The target was ribonuclease P protein component from Clostridia.

Target sequence: MLPKDRRLRKRADFRKVYQHGRSLAGRYLVVYYLNSGKNKTRFGFSISKKIGKAHERNRIKRTLREVCRKNLRQFKEGFDIIFIARSKIKGINYHGVEKDLLKLSRRANISDKR

Starting antibody Fv, with heavy and light chains each numbered sequentially: VH: QVQLQQSGPELEKPGASVKISCKASGYTSDFEMMNWVKQSHGKSLEWIGLIFDQFDVESYNQKFRGKATLTVDKSSSTAYMDLLSLTSEDSAVYFCARNSFDGDKEDYWGSGTPVTVSS VL: DIELTQSPAIMSASPGEKVTMTCSASSSSGGMHWYQQKSGTSPKRWIYDTSNQDSGVPGRFSGSGSGNSYSLTISSVEAEDDATYYCQQFWGNRITFGSGTKVEIK

In silico complex, binder last:
Amino acid sequence: MLPKDRRLRKRADFRKVYQHGRSLAGRYLVVYYLNSGKNKTRFGFSISKKIGKAHERNRIKRTLREVCRKNLRQFKEGFDIIFIARSKIKGINYHGVEKDLLKLSRRANISDKR
Amino acid sequence: QVQLQQSGPELEKPGASVKISCKASGYTSDFEMMNWVKQSHGKSLEWIGLIFDQFDVESYNQKFRGKATLTVDKSSSTAYMDLLSLTSEDSAVYFCARNSFDGDKEDYWGSGTPVTVSS
Amino acid sequence: DIELTQSPAIMSASPGEKVTMTCSASSSSGGMHWYQQKSGTSPKRWIYDTSNQDSGVPGRFSGSGSGNSYSLTISSVEAEDDATYYCQQFWGNRITFGSGTKVEIK
């Protein structure tokens, strides 16, 4: 489980990242990110109703959280980060999501190469 | 099957203002960005700005700051663009375009609203 | 902001010819979209994320590129391909369109 202090939850915080942040698109995900001025990097996740029913969206959300938890040490601190699921993410396993997420994060310079 | 219905043609005088509407009908997404695009006759597309209405986020092309104002009425699923202090350079077709990341078809455009400013 | 420069501005082709148009970005970012616009109509997204065809797009259209340089290729043009093609980038909640390449089919 991604720790609670690592979760971006408030609507106002999501708004700040969408309003002022930068973005990059990957195969299965889009990332928005903003230097928040805080000590710890936080993660938010956006999974549209178009992606699937509630259980499918919850499964995708849990996968994204677990990828971030397992790779937490690779991320630079001080960012608020939002990952948006693209429609092609349906049916993609943990490894495929992890590969895309980490590649995208390195391209955004919000994670280290390791 | 989303449809974007834009308000009809406008003929205005220099110095006037105009308000263009764009109503979304049919299916809508949680993560829609409503964009506005200008196309002068025989010219390329110019992005004016967007609203990401779920989070009340707006972003403008610097060129259109002070010229265009974007708003959304969420209850009617209608986006608006106000053009202020019209000049002949504002004569163009104005498109609304909806973008989302989450469907088979991620791109929908209105048919355009012609605005003519007489000099 | 990112500037997108398309080349050529106009090209002519006969049916069956291969055509390639380019789009150069002023700074590197995460891909390129392409739009087709026929005279008197709204633009339609044609290629997304550099190389993916949108629904209903003929297989003769392909996109490629990375970093600052992107291309749209029509392997064998047909009369229905007579249109203007725009590259487009989405960057930091901002959108930039290229100047367009008008393809005229004889």

All structures and effects on binding described here were predicted by computation, not measured.

## Candidate 1

Light Y48R reduced predicted binding. The framework residue Tyr48 had hydrogen-bonded to target Lys88, and with arginine there the complex could not be modelled reliably. A positive charge may have been unwelcome beside Lys88 and nearby target Arg86. The starting design remained the template.

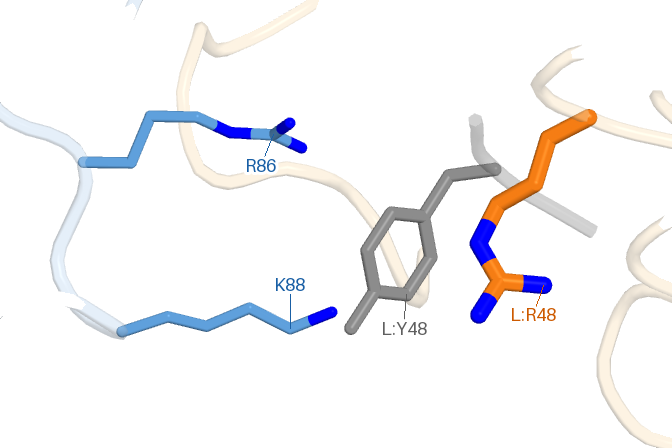
Light Y48R beside target Arg86 and Lys88, with the old side chain gray, the new one orange and target residues blue. Here and below, any dashes link polar atoms that lie close in one sampled model; the text follows the consensus of the predictions, so the two can differ.

## Candidate 2

With heavy Y27R/F55Y, the modelled interface improved, and this candidate became the template. In CDR-H2, Tyr55 lay against target Arg11, Phe14, Arg15 and Tyr18 and kept a backbone hydrogen bond to Arg15, just as phenylalanine had. In CDR-H1, Tyr27 had grazed target Lys50, whereas Arg27 found no lasting partner. Heavy Val57 also lost touch with Arg15. These contacts did not explain the gain, and neither edit could be credited alone.

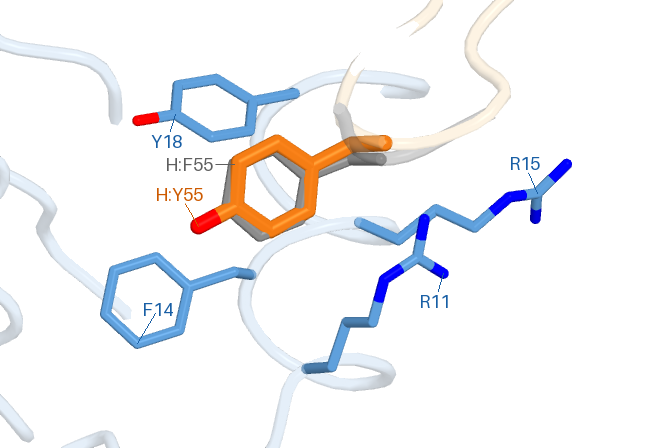
Heavy F55Y with target Arg11, Phe14, Arg15 and Tyr18.

## Candidate 3

The predicted effect of heavy Y55K/D104E was strongly negative. No dependable binding geometry emerged, and the template was kept. Lysine replaced the ring that had covered the target helix and probably brought positive charge close to its Arg11 and Arg15. The CDR-H3 edit conserved charge at a residue that had only brushed target Ser87, making Y55K the likelier, though unproven, cause.

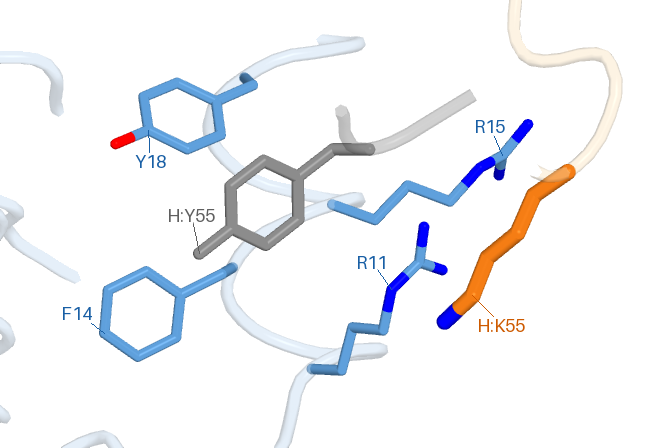
Heavy Y55K, laid onto the template's pose, with target Arg11, Phe14, Arg15 and Tyr18.

## Candidate 4

Heavy Y55Q/D102Y with light W91F sharply reduced predicted binding and was discarded. The complex could not be placed with confidence. Glutamine lacked the broad aromatic face of heavy Tyr55, while D102Y removed the CDR-H3 carboxylate that had formed a salt bridge with target Lys50. Either loss could have mattered. Light Trp91, in CDR-L3, had made only marginal contact with target Ser23.

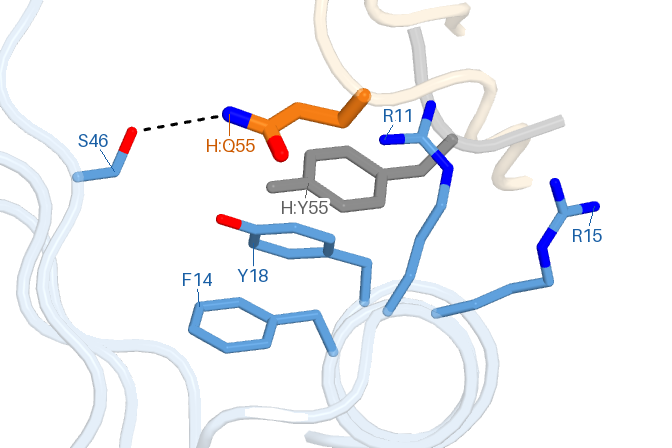
Heavy Y55Q with target Arg11, Phe14, Arg15, Tyr18 and Ser46.

## Candidate 5

Under light W91E/N93D, the modelled interface deteriorated greatly, so the template stood. The arrangement of the complex became uncertain. In CDR-L3, Trp91 had scarcely reached target Ser23, but Asn93 had hydrogen-bonded to the backbone of target Gln19. Asparagine can donate a hydrogen bond to a backbone carbonyl and aspartate cannot, which offered one possible explanation, although the two edits were not separated.

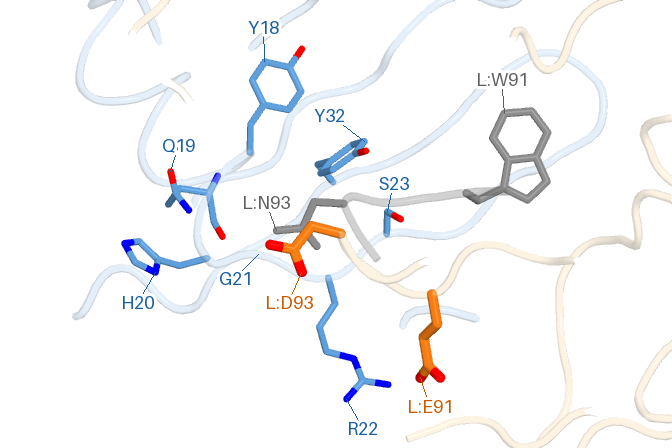
Light W91E/N93D, laid onto the template's pose, with target Tyr18, Gln19, Arg22, Ser23 and Tyr32.

## Candidate 6

Heavy D30Q/V57E/D104I had a large negative predicted effect and was not retained. No reliable complex was obtained. Asp30 of CDR-H1 had hydrogen-bonded to target Ser48 and the backbone of Lys49, a fit that a longer, neutral glutamine might not reproduce. Val57 of CDR-H2 had rested against target Tyr18 and Gln19, where glutamate offered charge in place of a compact nonpolar surface. Heavy Asp104 had contributed little direct contact.

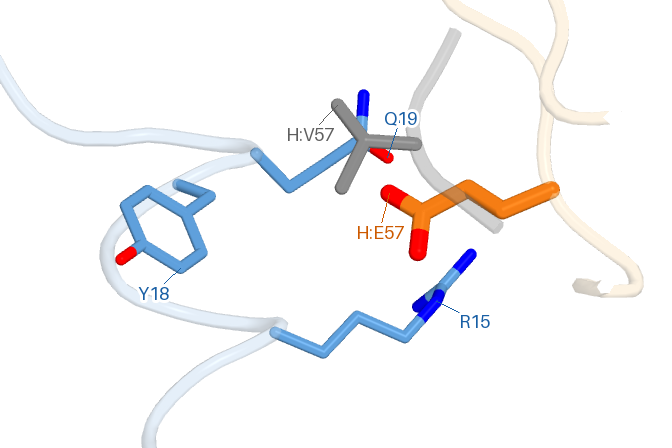
Heavy V57E, laid onto the template's pose, with target Arg15, Tyr18 and Gln19.

## Candidate 7

Predicted binding was greatly reduced by light D49S/G92I/N93R, and the template was unchanged. The model settled on no trustworthy pose. Serine could not maintain the salt bridge from Asp49, in CDR-L2, to target Arg86. The backbone of Gly92 had hydrogen-bonded to target Ser23 and Tyr32, a close approach that isoleucine may have obstructed. A long, cationic arginine also replaced the asparagine that had engaged the target Gln19 backbone.

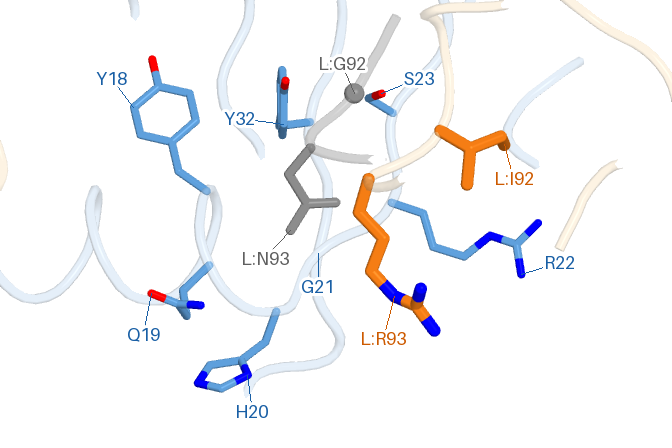
Light G92I/N93R, laid onto the template's pose, with target Tyr18, Gln19, Arg22, Ser23 and Tyr32.

## Candidate 8

Heavy Y55W/F101G caused the modelled interface to deteriorate severely, and both edits were dropped. The binder's position was left unresolved. Tryptophan preserved aromatic character but may have been too bulky for the site around target Phe14 and Tyr18. Glycine removed the side chain through which CDR-H3 Phe101 had met target Ile84 and could also have loosened the loop.

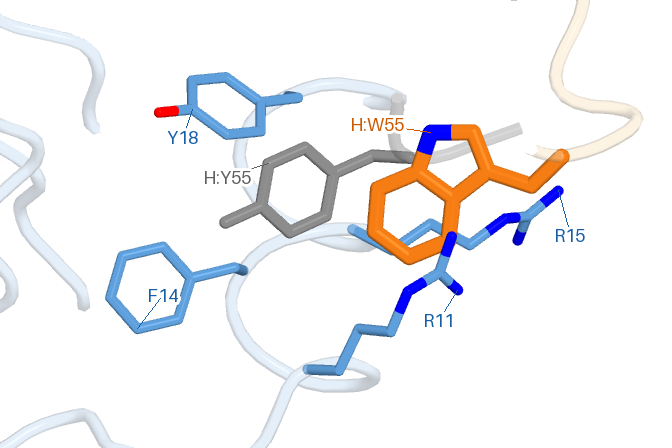
Heavy Y55W, laid onto the template's pose, with target Arg11, Phe14, Arg15 and Tyr18.

## Candidate 9

For heavy D102T/K105E, the predicted effect was negative, leaving the template in place. Asp102 had formed a salt bridge with target Lys50 and a backbone hydrogen bond to Arg86. Thr102 made no persistent contact, nor did either residue at heavy position 105. The binder shifted, separating heavy Phe31 from target Ser46 and Ser48 and breaking the bond from light Asn93 to target Gln19. In this setting, threonine apparently offered nothing to offset the losses.

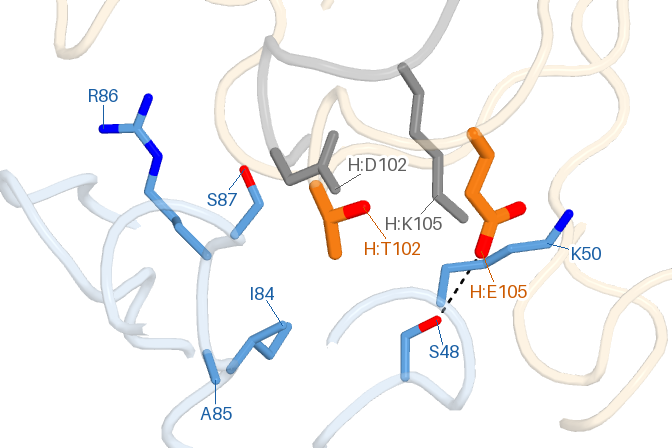
Heavy D102T/K105E with target Ser48, Lys50, Ile84, Arg86 and Ser87.

## Candidate 10

Combining heavy F31L/Y55F with light N93S reduced predicted binding substantially, and the candidate was set aside. Its pose was too uncertain to interpret. Leucine replaced the CDR-H1 ring lying against target Ser46 and Ser48, and serine may have been too short to reach the target Gln19 backbone. Phenylalanine at heavy position 55 had made the same contacts as tyrosine in the starting design, so that reversion seemed unlikely to explain the whole decline.

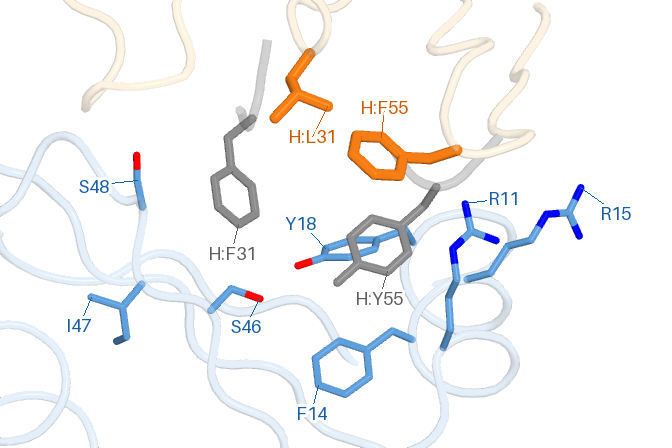
Heavy F31L/Y55F, laid onto the template's pose, with target Arg11, Phe14, Arg15, Tyr18, Ser46 and Ser48.

## Candidate 11

Light W91D greatly improved predicted binding and gave the new template. Where tryptophan had only skimmed target Ser23, aspartate lay against Arg22, formed a salt bridge with it and hydrogen-bonded to the Ser23 backbone. Heavy Phe31 meanwhile moved from target Ser46 and Ser48 to Tyr18, Tyr32 and Ile84.

This single edit suggested that a short carboxylate suited both the charge and the exposed backbone of this target strand. Glutamate had fared poorly here in candidate 5, but either its extra length or the accompanying N93D could have been responsible.

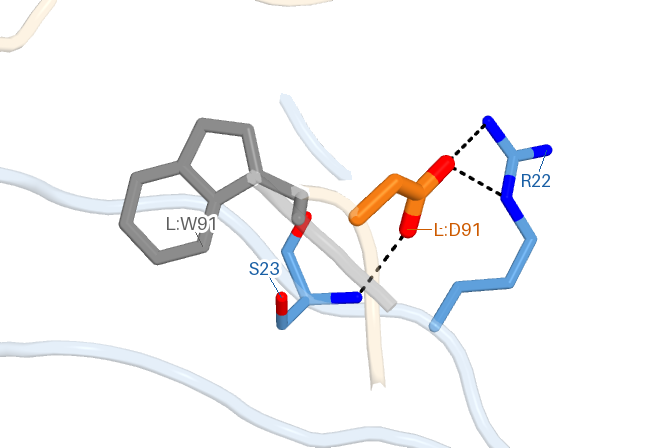
Light W91D with target Arg22 and Ser23, the previous binder laid onto the new pose.

## Candidate 12

The modelled interface deteriorated with heavy F31L/D102T, which was not carried forward. Leu31 kept none of the phenylalanine's contacts with target Tyr18, Tyr32 and Ile84. Asp102 had rested against target Ser48, whereas Thr102 formed a backbone-to-backbone hydrogen bond with Ser87. That bond apparently did not compensate for wider losses, which included heavy Phe101 against target Val30, the bond from heavy Gly103 to Ser87, and the salt bridge from heavy Glu106 to Arg86.

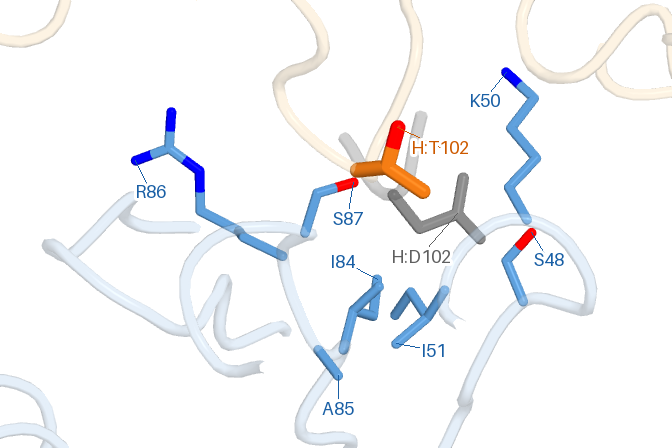
Heavy D102T with target Ser48, Lys50, Ile84, Arg86 and Ser87.

## Candidate 13

A strongly negative predicted effect followed heavy F52Y/Y55H/G103Y, and the template was retained. Tyr52 preserved the contact with target Tyr18. His55 also reached Tyr18 but lost Arg11, Phe14 and Arg15, suggesting that its smaller, more polar ring covered the helix poorly. Tyr103 met target Ala25 in place of glycine's backbone bond to Ser87. Heavy Phe31 left target Tyr18, Tyr32 and Ile84, and new contacts from heavy Asp30, Phe101 and Asp102 seemed not to make up the difference.

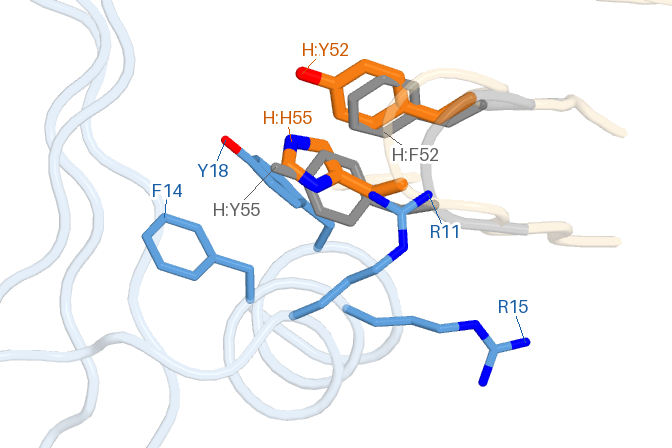
Heavy F52Y/Y55H with target Arg11, Phe14, Arg15 and Tyr18.

## Candidate 14

Heavy T28I/D56N with light G30K reduced predicted binding and was not adopted. In CDR-L1, Lys30 kept glycine's backbone bond to target Arg107, added a bond to that residue's backbone and touched Leu24. However, heavy Asn56 lost the salt bridge to target Arg11 while keeping its backbone bond to Arg15, and the missing charge plausibly outweighed those gains. Heavy Ile28 lost a faint contact with target Lys50, and heavy Phe31 exchanged target Tyr18 and Tyr32 for Ser46 and Ser48.

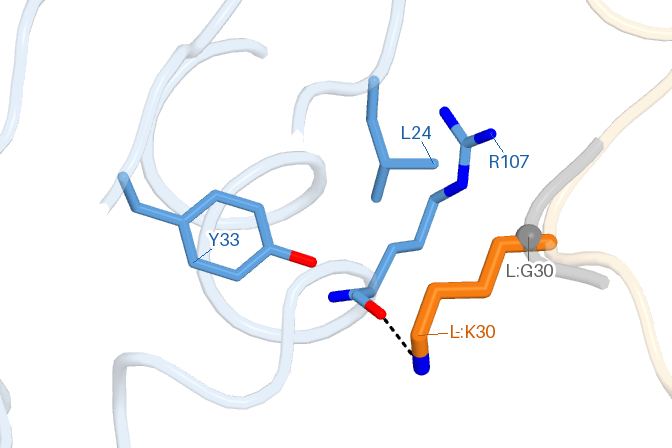
Light G30K with target Leu24, Tyr33 and Arg107.

## Candidate 15

With heavy F101V/D102T and light S29N, predicted binding was improved, and all three edits entered the template. Heavy Phe101 had covered target Val30, Tyr32 and Ile84, but valine touched only Tyr32. Thr102, replacing an aspartate that had rested against Ser48, took over Val30 and Ile84 and engaged Arg86 through packing and a backbone hydrogen bond. Light Asn29 made a backbone bond to target Arg107, where serine had lacked a stable partner. Heavy Asp30 gained bonds to target Ser48 and Lys49, while heavy Phe31 left Tyr18, Tyr32 and Ile84 for Ser46.

D102T had accompanied declines in candidates 9 and 12, both of which retained Phe101. The smaller valine may have made room for threonine on the target's nonpolar strand residues, although no edit was isolated.

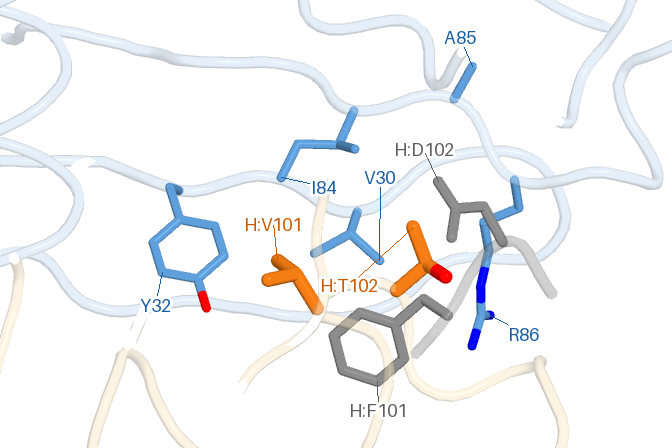
Heavy F101V/D102T with target Val30, Tyr32, Ile84 and Arg86, the previous binder laid onto the new pose.

## Candidate 16

Heavy V57T/K105P made the modelled interface deteriorate markedly, and the template was kept. No credible pose was found. Threonine resembled valine in shape but introduced a hydroxyl where Val57 had lain against target Tyr18 and Gln19. Lys105 had only grazed target Lys50 and Ser87, yet proline could have distorted the CDR-H3 backbone. Neither explanation could be excluded.

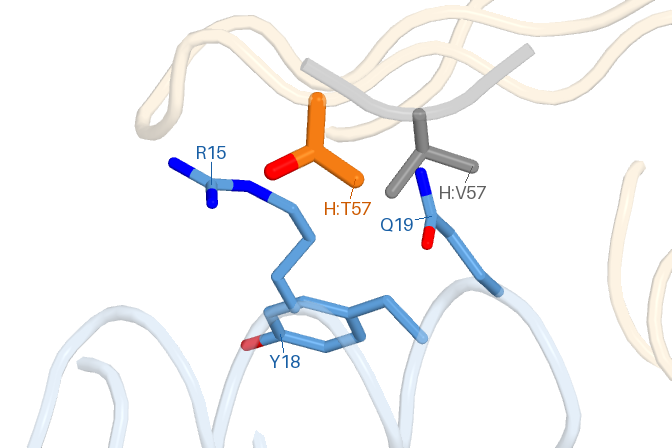
Heavy V57T with target Arg15, Tyr18 and Gln19.

## Candidate 17

Predicted binding was essentially unchanged by heavy E58K/G103P, so the template was not replaced. Residue 58 hydrogen-bonded to target Gln19 through its backbone before and after, which may explain why charge reversal was tolerated. Pro103 lay against target Ala25 and Arg86, whereas glycine had merely brushed Arg86. Heavy Thr102, however, lost its contact with Ile84 and its backbone bond to Arg86, so the changes may have cancelled.

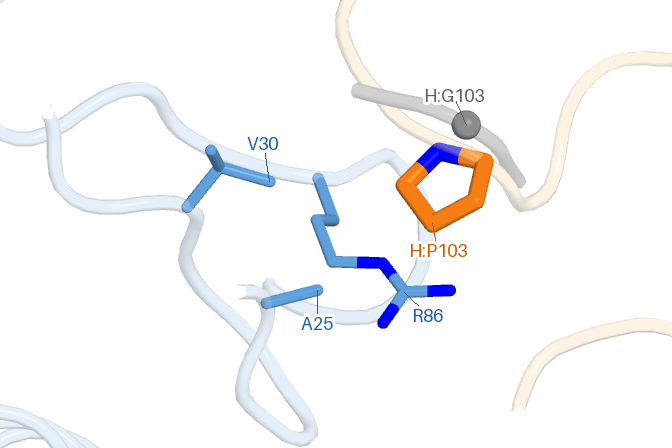
Heavy G103P with target Ala25, Val30 and Arg86.

## Final design and target preferences

Candidate 15 was the best overall, with a confidently modelled interface and predicted binding greatly improved over the start. It carried heavy Y27R/F55Y/F101V/D102T and light S29N/W91D.

Final sequence: VH: QVQLQQSGPELEKPGASVKISCKASGRTSDFEMMNWVKQSHGKSLEWIGLIFDQYDVESYNQKFRGKATLTVDKSSSTAYMDLLSLTSEDSAVYFCARNSVTGDKEDYWGSGTPVTVSS VL: DIELTQSPAIMSASPGEKVTMTCSASSSNGGMHWYQQKSGTSPKRWIYDTSNQDSGVPGRFSGSGSGNSYSLTISSVEAEDDATYYCQQFDGNRITFGSGTKVEIK

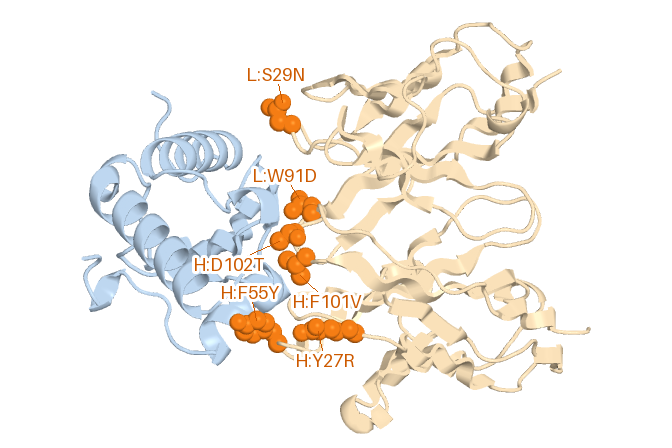
The final complex, with the target pale blue, the binder pale orange and side chains differing from the start shown as orange spheres.

The predictions favored short acidic side chains facing the target's arginines. The clearest case was light Asp91 at Arg22. Heavy Asp56 paired with Arg11, and light Asp49 and heavy Asp104 with Arg86. Along the target helix from Arg11 to Gln19, they favored aromatic and nonpolar coverage by heavy Phe52, Tyr55 and Val57. On the strand surface formed by target Val30, Tyr32 and Ile84, they favored compact heavy Val101 and Thr102 as a pair.

The favored design also kept heavy Asp30 and Phe31 beside target Ser48, light Gly92 close to Ser23 and Tyr32, and light Asn93 bonded to the backbone of Tyr18 and Gln19.

The predictions argued most directly against arginine at light position 48. More tentatively, because the edits came in groups, they disfavored lysine, glutamine, histidine or tryptophan at heavy 55, polar residues at heavy 57, leucine at heavy 31, loss of the charge at heavy 56 or light 49, and replacement of light Gly92 or Asn93.